Side-chain replacements in an antibody Fv directed at ferredoxin

The starting design is an antibody Fv that meets its target, ferredoxin, with both variable domains. All structures and outcomes described here are computed predictions, assessed at the interface, rather than measurements.

Target sequence: MTKYKVTYDRDGCISAAACVAVNAKWWVLDAADGRANLLNAEKNPETGLFEVIIGEGELAAMKAAAEVCPVLIIHIYNAETGEQVF

Starting design: VH: QVHLVQSGSELKKPGASVKVSCKASGYTLTISSLKWVRQAPGQGLEWMGWIFPVNGNPAYAQGFTGRFVFSLDTSVDTAFLEISSLKTEDTGIYYCATWVPIRDPDDPDRYIAVEVWGRGTLVTVSS VL: QSVLTQPPSASGTPGQSVNISCSGSSSNSDRLQAYWYQQLPGTAPKLLIYRSTSRHSGVPDRFSGSKSDTSASLAISGLRSEDEADYYCATIDSSRKRYLFGGGTKLTVL

Predicted structure:
Amino acid sequence: MTKYKVTYDRDGCISAAACVAVNAKWWVLDAADGRANLLNAEKNPETGLFEVIIGEGELAAMKAAAEVCPVLIIHIYNAETGEQVF
Amino acid sequence: QVHLVQSGSELKKPGASVKVSCKASGYTLTISSLKWVRQAPGQGLEWMGWIFPVNGNPAYAQGFTGRFVFSLDTSVDTAFLEISSLKTEDTGIYYCATWVPIRDPDDPDRYIAVEVWGRGTLVTVSS
Amino acid sequence: QSVLTQPPSASGTPGQSVNISCSGSSSNSDRLQAYWYQQLPGTAPKLLIYRSTSRHSGVPDRFSGSKSDTSASLAISGLRSEDEADYYCATIDSSRKRYLFGGGTKLTVL
């Protein structure tokens, strides 16, 4: 039952939309500004990053979305240990 | 294969208008942002701005907020750059570029992002 | 705001290595992400490196990118005559939602 924290720097998004193409379950484009939204995420007021917790079954698809993004703005951590896994 | 096919060279006089097209082939221009880049003769690359297909809205770089208009026709997967009131300093090559997710040729179970560029459209403005 | 500074020229001989630098005025080194383009004479730019260190599809491993504080570097090992081209760095100024090119470096292979 390992949990993972996804962090997302929305201000860095260039609207390449590759994350949506690969993982539409968690990623959608915002029509107002063309940036991607990470669904169910909350903005951390201290860092300005959007964060969501996902289960182990979601990790592979989230890694695919982070990997395909042409900007390094999506990161994934083990929620218990803090180890960066992407 | 994904290609961005740009319209042919243009020769114009000052004060005229020009409309450059950038047509996607093998990819649908419905979500990924598309940028326009200018290169004056003998000069470097200059980002002009983006158009966002999700809402059709442009965002222009500083210096390109007046005579330059980006538009999109998603029914034919074509982006357009229109320049009005042409000046001789508008002479240059105009490129379009966008990011496309494709299957990794070395691992078809994975996607990678590829940036695709058009070959450019030469616009010459002279009296 | 930001200016990306590249040396206007660089040179090397076949088989050698060359580094091309790209420096910005921003102090936010953790968020600097560089993109490197090759432009052969008469052709469109070709992306070589994105996200500072990732090789674009089809780019040989003799092209590599690195970054430090407010700067980035493109390294070309095993220089070949066909590497003679203009090289541009670029970055995204996310605070202004802007794409920014450096002035370019003309690489000569002697």

Binder residues carry H: or L: for the heavy or light chain, target residues have no prefix, and numbering is sequential along each chain. The heavy chain covers the target loops around Ile14 to Ala17 and Ala31, while the light chain holds the loop from Cys69 to Leu72. H:Trp99 spans the two regions, and H:Arg110 forms a salt bridge with Glu67.

1. The first variant is H:P101F/L:S94D. H:Pro101 rests against Ala18, and L:Ser94 grazes Asp11, Gly12 and Arg35. Predicted affinity decreases sharply, and the complex cannot be modelled reliably. Phenylalanine may crowd the surface, or aspartate may repel Asp11, but the effects cannot be separated.

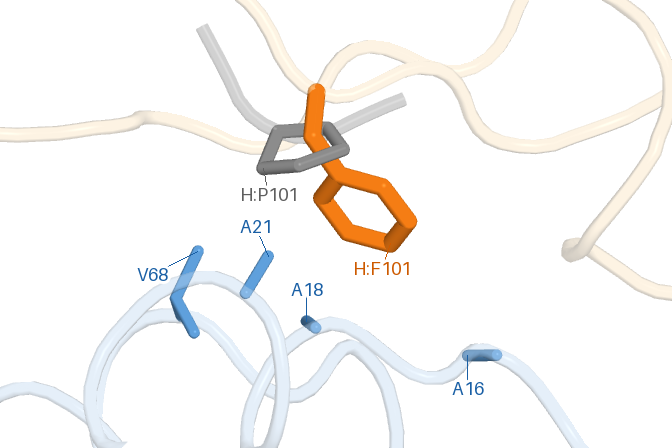
H:P101F near Ala18, Ala21 and Val68, with the old side chain gray, the new one orange and target residues blue. Here and below, any dashes link polar atoms that lie close in one sampled model; the text goes by what most predictions agree on, which may be fewer bonds.

2. L:R51Y replaces a CDR-L2 arginine that hydrogen-bonds to the backbone of Glu67 and Cys69 and lies along Pro70, Val71 and Leu72. The variant ranks far worse than the starting design. Its placement is uncertain, probably because tyrosine cannot reproduce the way arginine donates hydrogen bonds to neighbouring carbonyls.

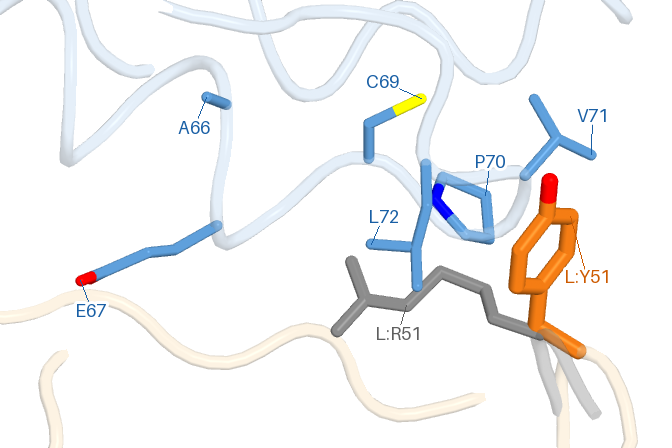
L:R51Y with Glu67, Cys69, Pro70, Val71 and Leu72.

3. H:I31G/H:Y111F alters an isoleucine touching Ala17 and Leu29 and a tyrosine touching Val22. The pair scores above the starting design and becomes the running best. H:Gly31 only brushes the target, while H:Phe111 keeps the Val22 contact. Glycine may relax CDR-H1, or phenylalanine may better suit the nonpolar valine; neither is tested alone.

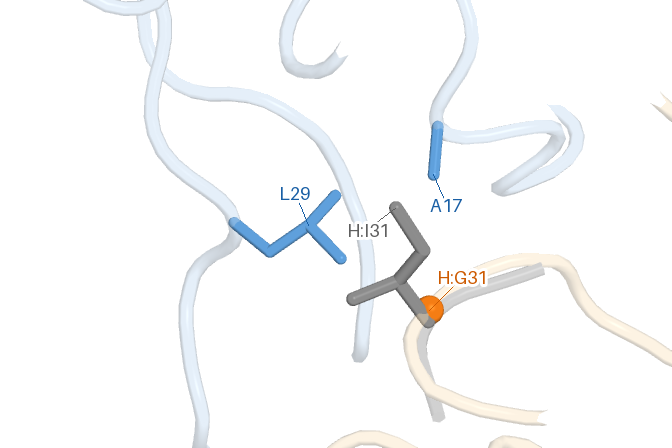
H:I31G with Ala17 and Leu29.

4. H:W99Y changes the CDR-H3 tryptophan lying against Ala16 and Pro70. It is expected to hurt considerably. Tyrosine retains Pro70 but loses Ala16, and the hydrogen bonds from H:Ser33 to the Ile14 backbone and H:Asn55 to the Ala32 backbone disappear. Since the light chain gains contacts, the smaller ring may shift how this particular Fv sits.

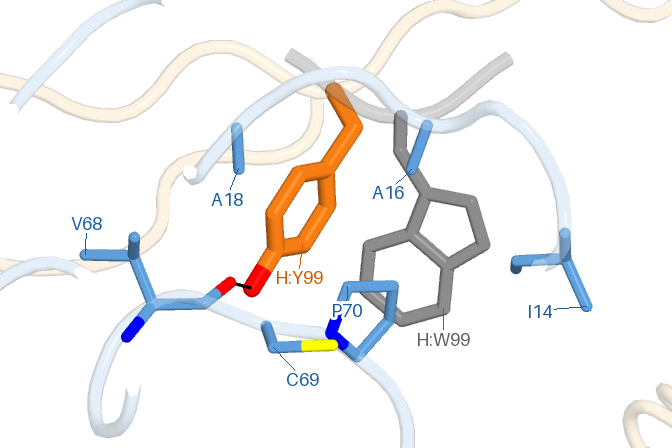
H:W99Y with Ile14, Ala16 and Pro70.

5. H:W99V puts valine at the same site between Ala16 and Pro70. This variant scores far below the running best, with no dependable binding geometry. Valine is probably too short to reach both loops.

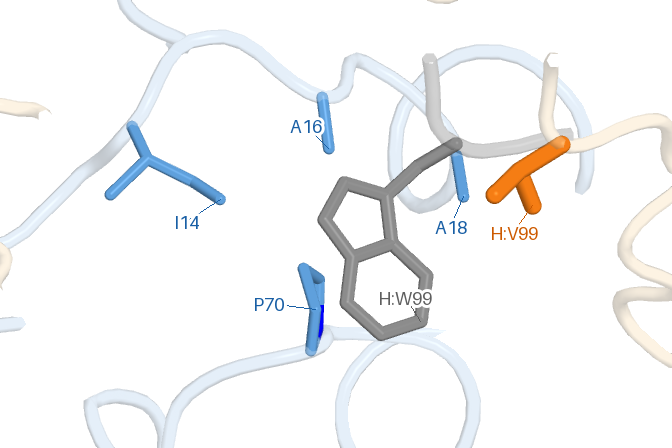
H:W99V with Ile14, Ala16, Ala18 and Pro70.

6. H:S32R/L:I92L replaces a serine hydrogen-bonded to the Ala16 backbone and an isoleucine resting on Ile14. Predicted affinity decreases greatly, and the new contacts cannot be assigned. Arginine may not fit where serine approaches so closely, although leucine could also contribute.

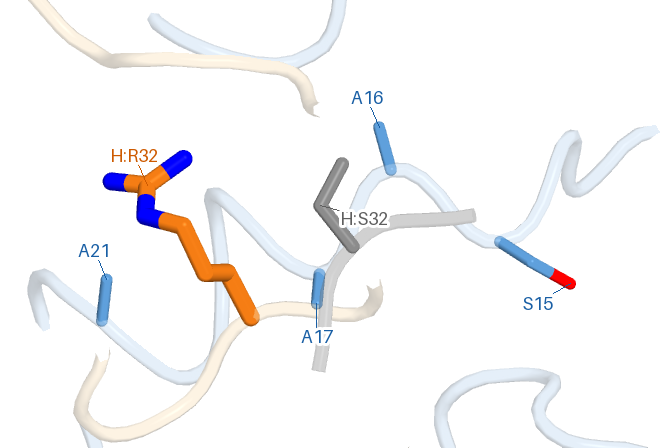
H:S32R with Ser15, Ala16 and Ala17.

7. L:I92Y changes only that CDR-L3 isoleucine beside Ile14. The variant ranks better and is carried forward. Tyrosine preserves the Ile14 contact and adds a hydrogen bond to Arg35, which suggests that a ring with a polar tip suits this site. Elsewhere, H:Pro101 loses contact with Ala18, and L:Gln33 with Val71.

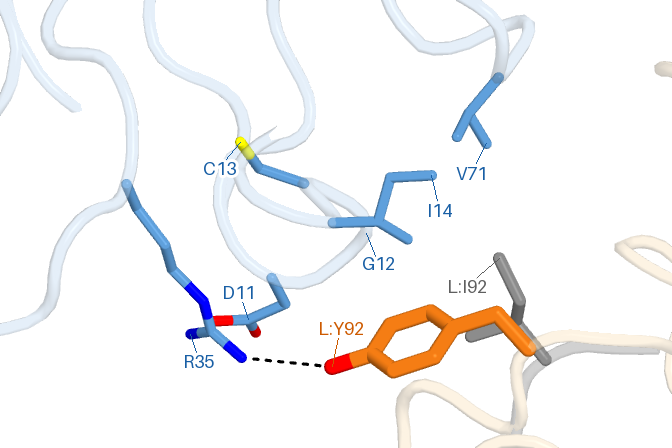
L:I92Y with Gly12, Ile14 and Arg35.

8. H:A113V/L:Y92I enlarges an alanine touching Val68 and reverts the tyrosine engaging Ile14 and Arg35. The result ranks worse than the running best. H:Val113 additionally reaches Pro70, but the Arg35 hydrogen bond goes, as does a contact between H:Trp99 and Ile14. Given variant 7, the reversion is the likelier cause, and valine's own effect remains unknown.

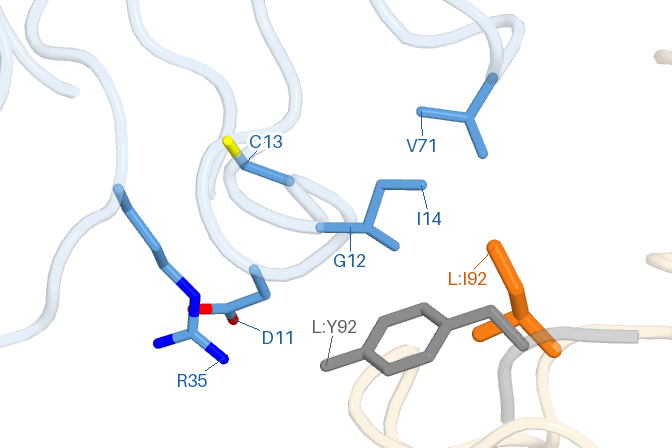
L:Y92I with Gly12, Ile14 and Arg35.

9. H:R110Y/L:Y92M exchanges the arginine paired with Glu67 and the tyrosine contacting Ile14 and Arg35. Together they are expected to hurt severely, and no trustworthy arrangement emerges. Tyrosine cannot form the salt bridge and methionine lacks the hydroxyl, so either loss could be responsible.

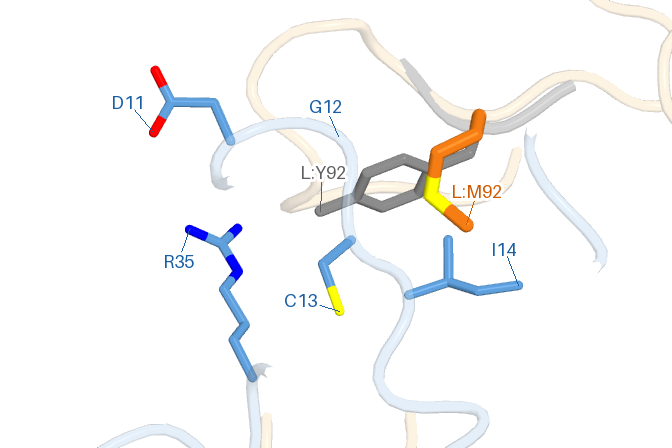
L:Y92M, laid onto the earlier design's pose, with Ile14 and Arg35.

10. H:W99Y is now made with L:Tyr92 present, where the tryptophan touches Ile14, Ala16 and Pro70. It scores far below the running best, and the Fv has no well-defined position. In these surroundings the larger ring still appears necessary.

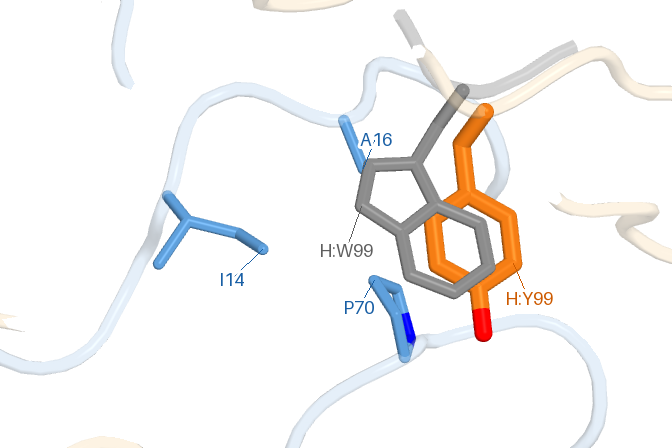
H:W99Y with Ile14, Ala16 and Pro70.

11. H:I112L alters a CDR-H3 residue that only skims Val68. Predicted affinity is essentially unchanged, and the replacement is not kept. H:Pro101 regains Ala18, but leucine remains as peripheral as isoleucine, which probably explains the indifference.

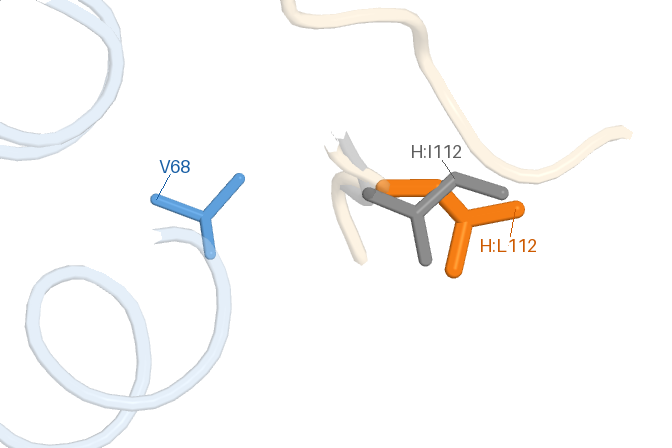
H:I112L with Val68.

12. L:Y35W replaces a CDR-L1 tyrosine hydrogen-bonded to the Pro70 backbone. Predicted affinity increases, giving a new running best. Tryptophan gives up that bond and settles against Val71, while H:Pro101 gains contact with Ala18 and L:Ser94 with Asp11. Broader nonpolar contact seems to outweigh the lost hydrogen bond.

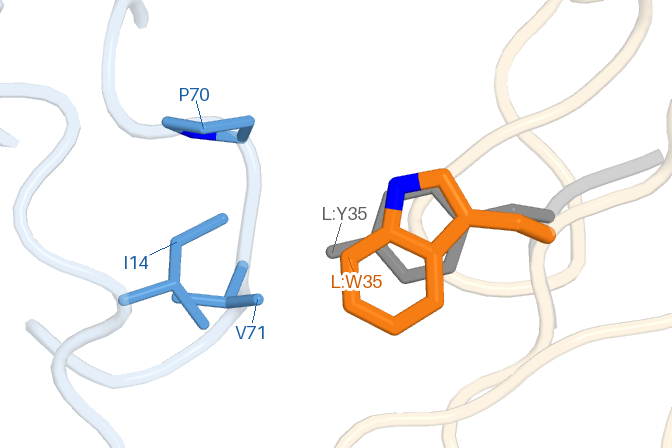
L:Y35W with Ile14, Pro70 and Val71.

13. L:Y99H changes a CDR-L3 tyrosine lying against Ile14. The variant scores about level with the running best and is not adopted. Histidine maintains the contact, suggesting that the tyrosine hydroxyl is dispensable here.

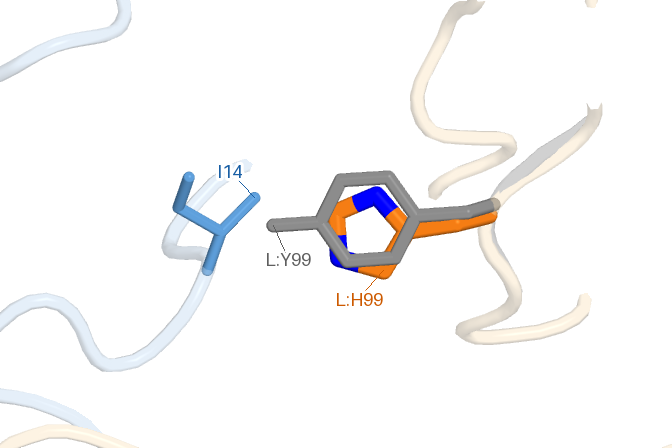
L:Y99H with Ile14.

14. H:W99Y/L:Y99F alters the tryptophan touching Ile14, Ala16 and Pro70 together with the light-chain tyrosine touching Ile14. The pair ranks better and becomes the running best. Both new rings retain those contacts, although H:Pro101 loses Ala18. Unlike variants 4 and 10, this one contains L:Trp35 and L:Phe99, and either or both may reshape the packing around Ile14 so that H:Tyr99 fits. Neither new replacement can be credited alone.

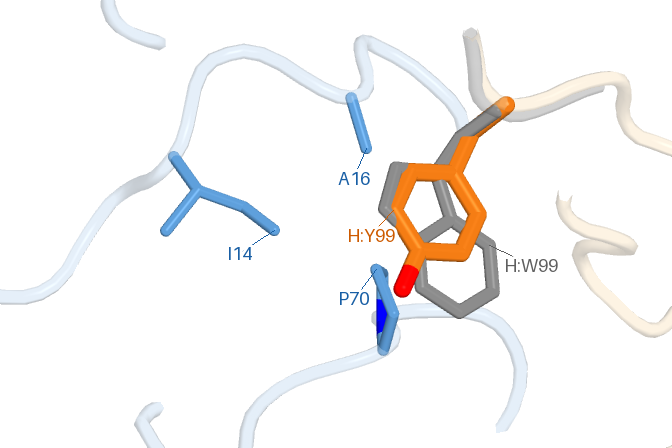
H:W99Y with Ile14, Ala16 and Pro70.

15. H:R110D/L:Y50I replaces the arginine paired with Glu67 and a framework tyrosine resting on Pro70. Predicted affinity decreases steeply, leaving no reliable model of the complex. Aspartate would probably repel Glu67, and isoleucine may cover the proline less well than a flat ring.

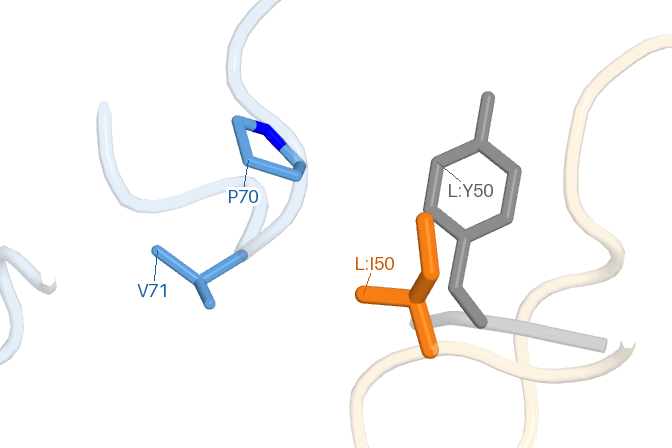
L:Y50I with Pro70 and Val71.

The best design overall is variant 14, which carries H:I31G/H:W99Y/H:Y111F/L:Y35W/L:I92Y/L:Y99F. It ranks far better than the starting design, and its interface is predicted with confidence.

Final design: VH: QVHLVQSGSELKKPGASVKVSCKASGYTLTGSSLKWVRQAPGQGLEWMGWIFPVNGNPAYAQGFTGRFVFSLDTSVDTAFLEISSLKTEDTGIYYCATYVPIRDPDDPDRFIAVEVWGRGTLVTVSS VL: QSVLTQPPSASGTPGQSVNISCSGSSSNSDRLQAWWYQQLPGTAPKLLIYRSTSRHSGVPDRFSGSKSDTSASLAISGLRSEDEADYYCATYDSSRKRFLFGGGTKLTVL

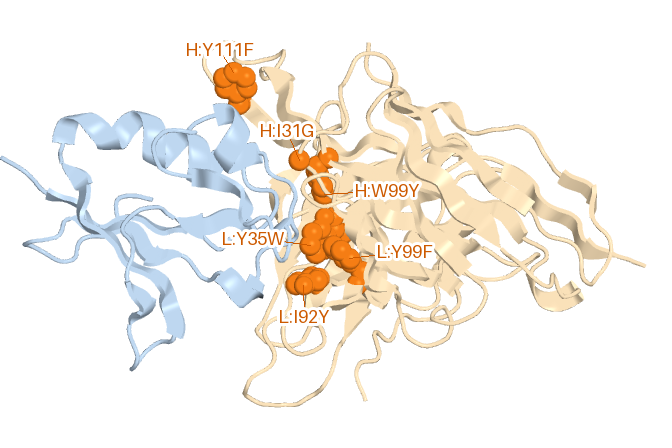
The final complex, with ferredoxin pale blue, the binder pale orange and side chains differing from the start as orange spheres.

Against this target, the predictions favor an aromatic enclosure for Ile14, built from H:Trp50, H:Tyr99, L:Trp35, L:Tyr92 and L:Phe99. In the final model L:Tyr92 touches Gly12 and Ile14 without bonding to Arg35, so its ring may matter more than its hydroxyl. Heavy-chain position 99 calls for a ring reaching both Ala16 and Pro70, with tyrosine favored only alongside the later light-chain replacements.

Around this core, the favored designs keep the small polar H:Ser32, H:Ser33 and H:Asn55 against target backbone, L:Arg51 and L:Tyr50 on the Pro70 loop, and the positive H:Arg110 opposite Glu67. The predictions argue against tyrosine in place of L:Arg51 and valine at heavy-chain position 99. With less certainty, since these replacements come only in pairs, they also discourage bulky residues at H:Ser32 or H:Pro101 and loss of the charge at H:Arg110.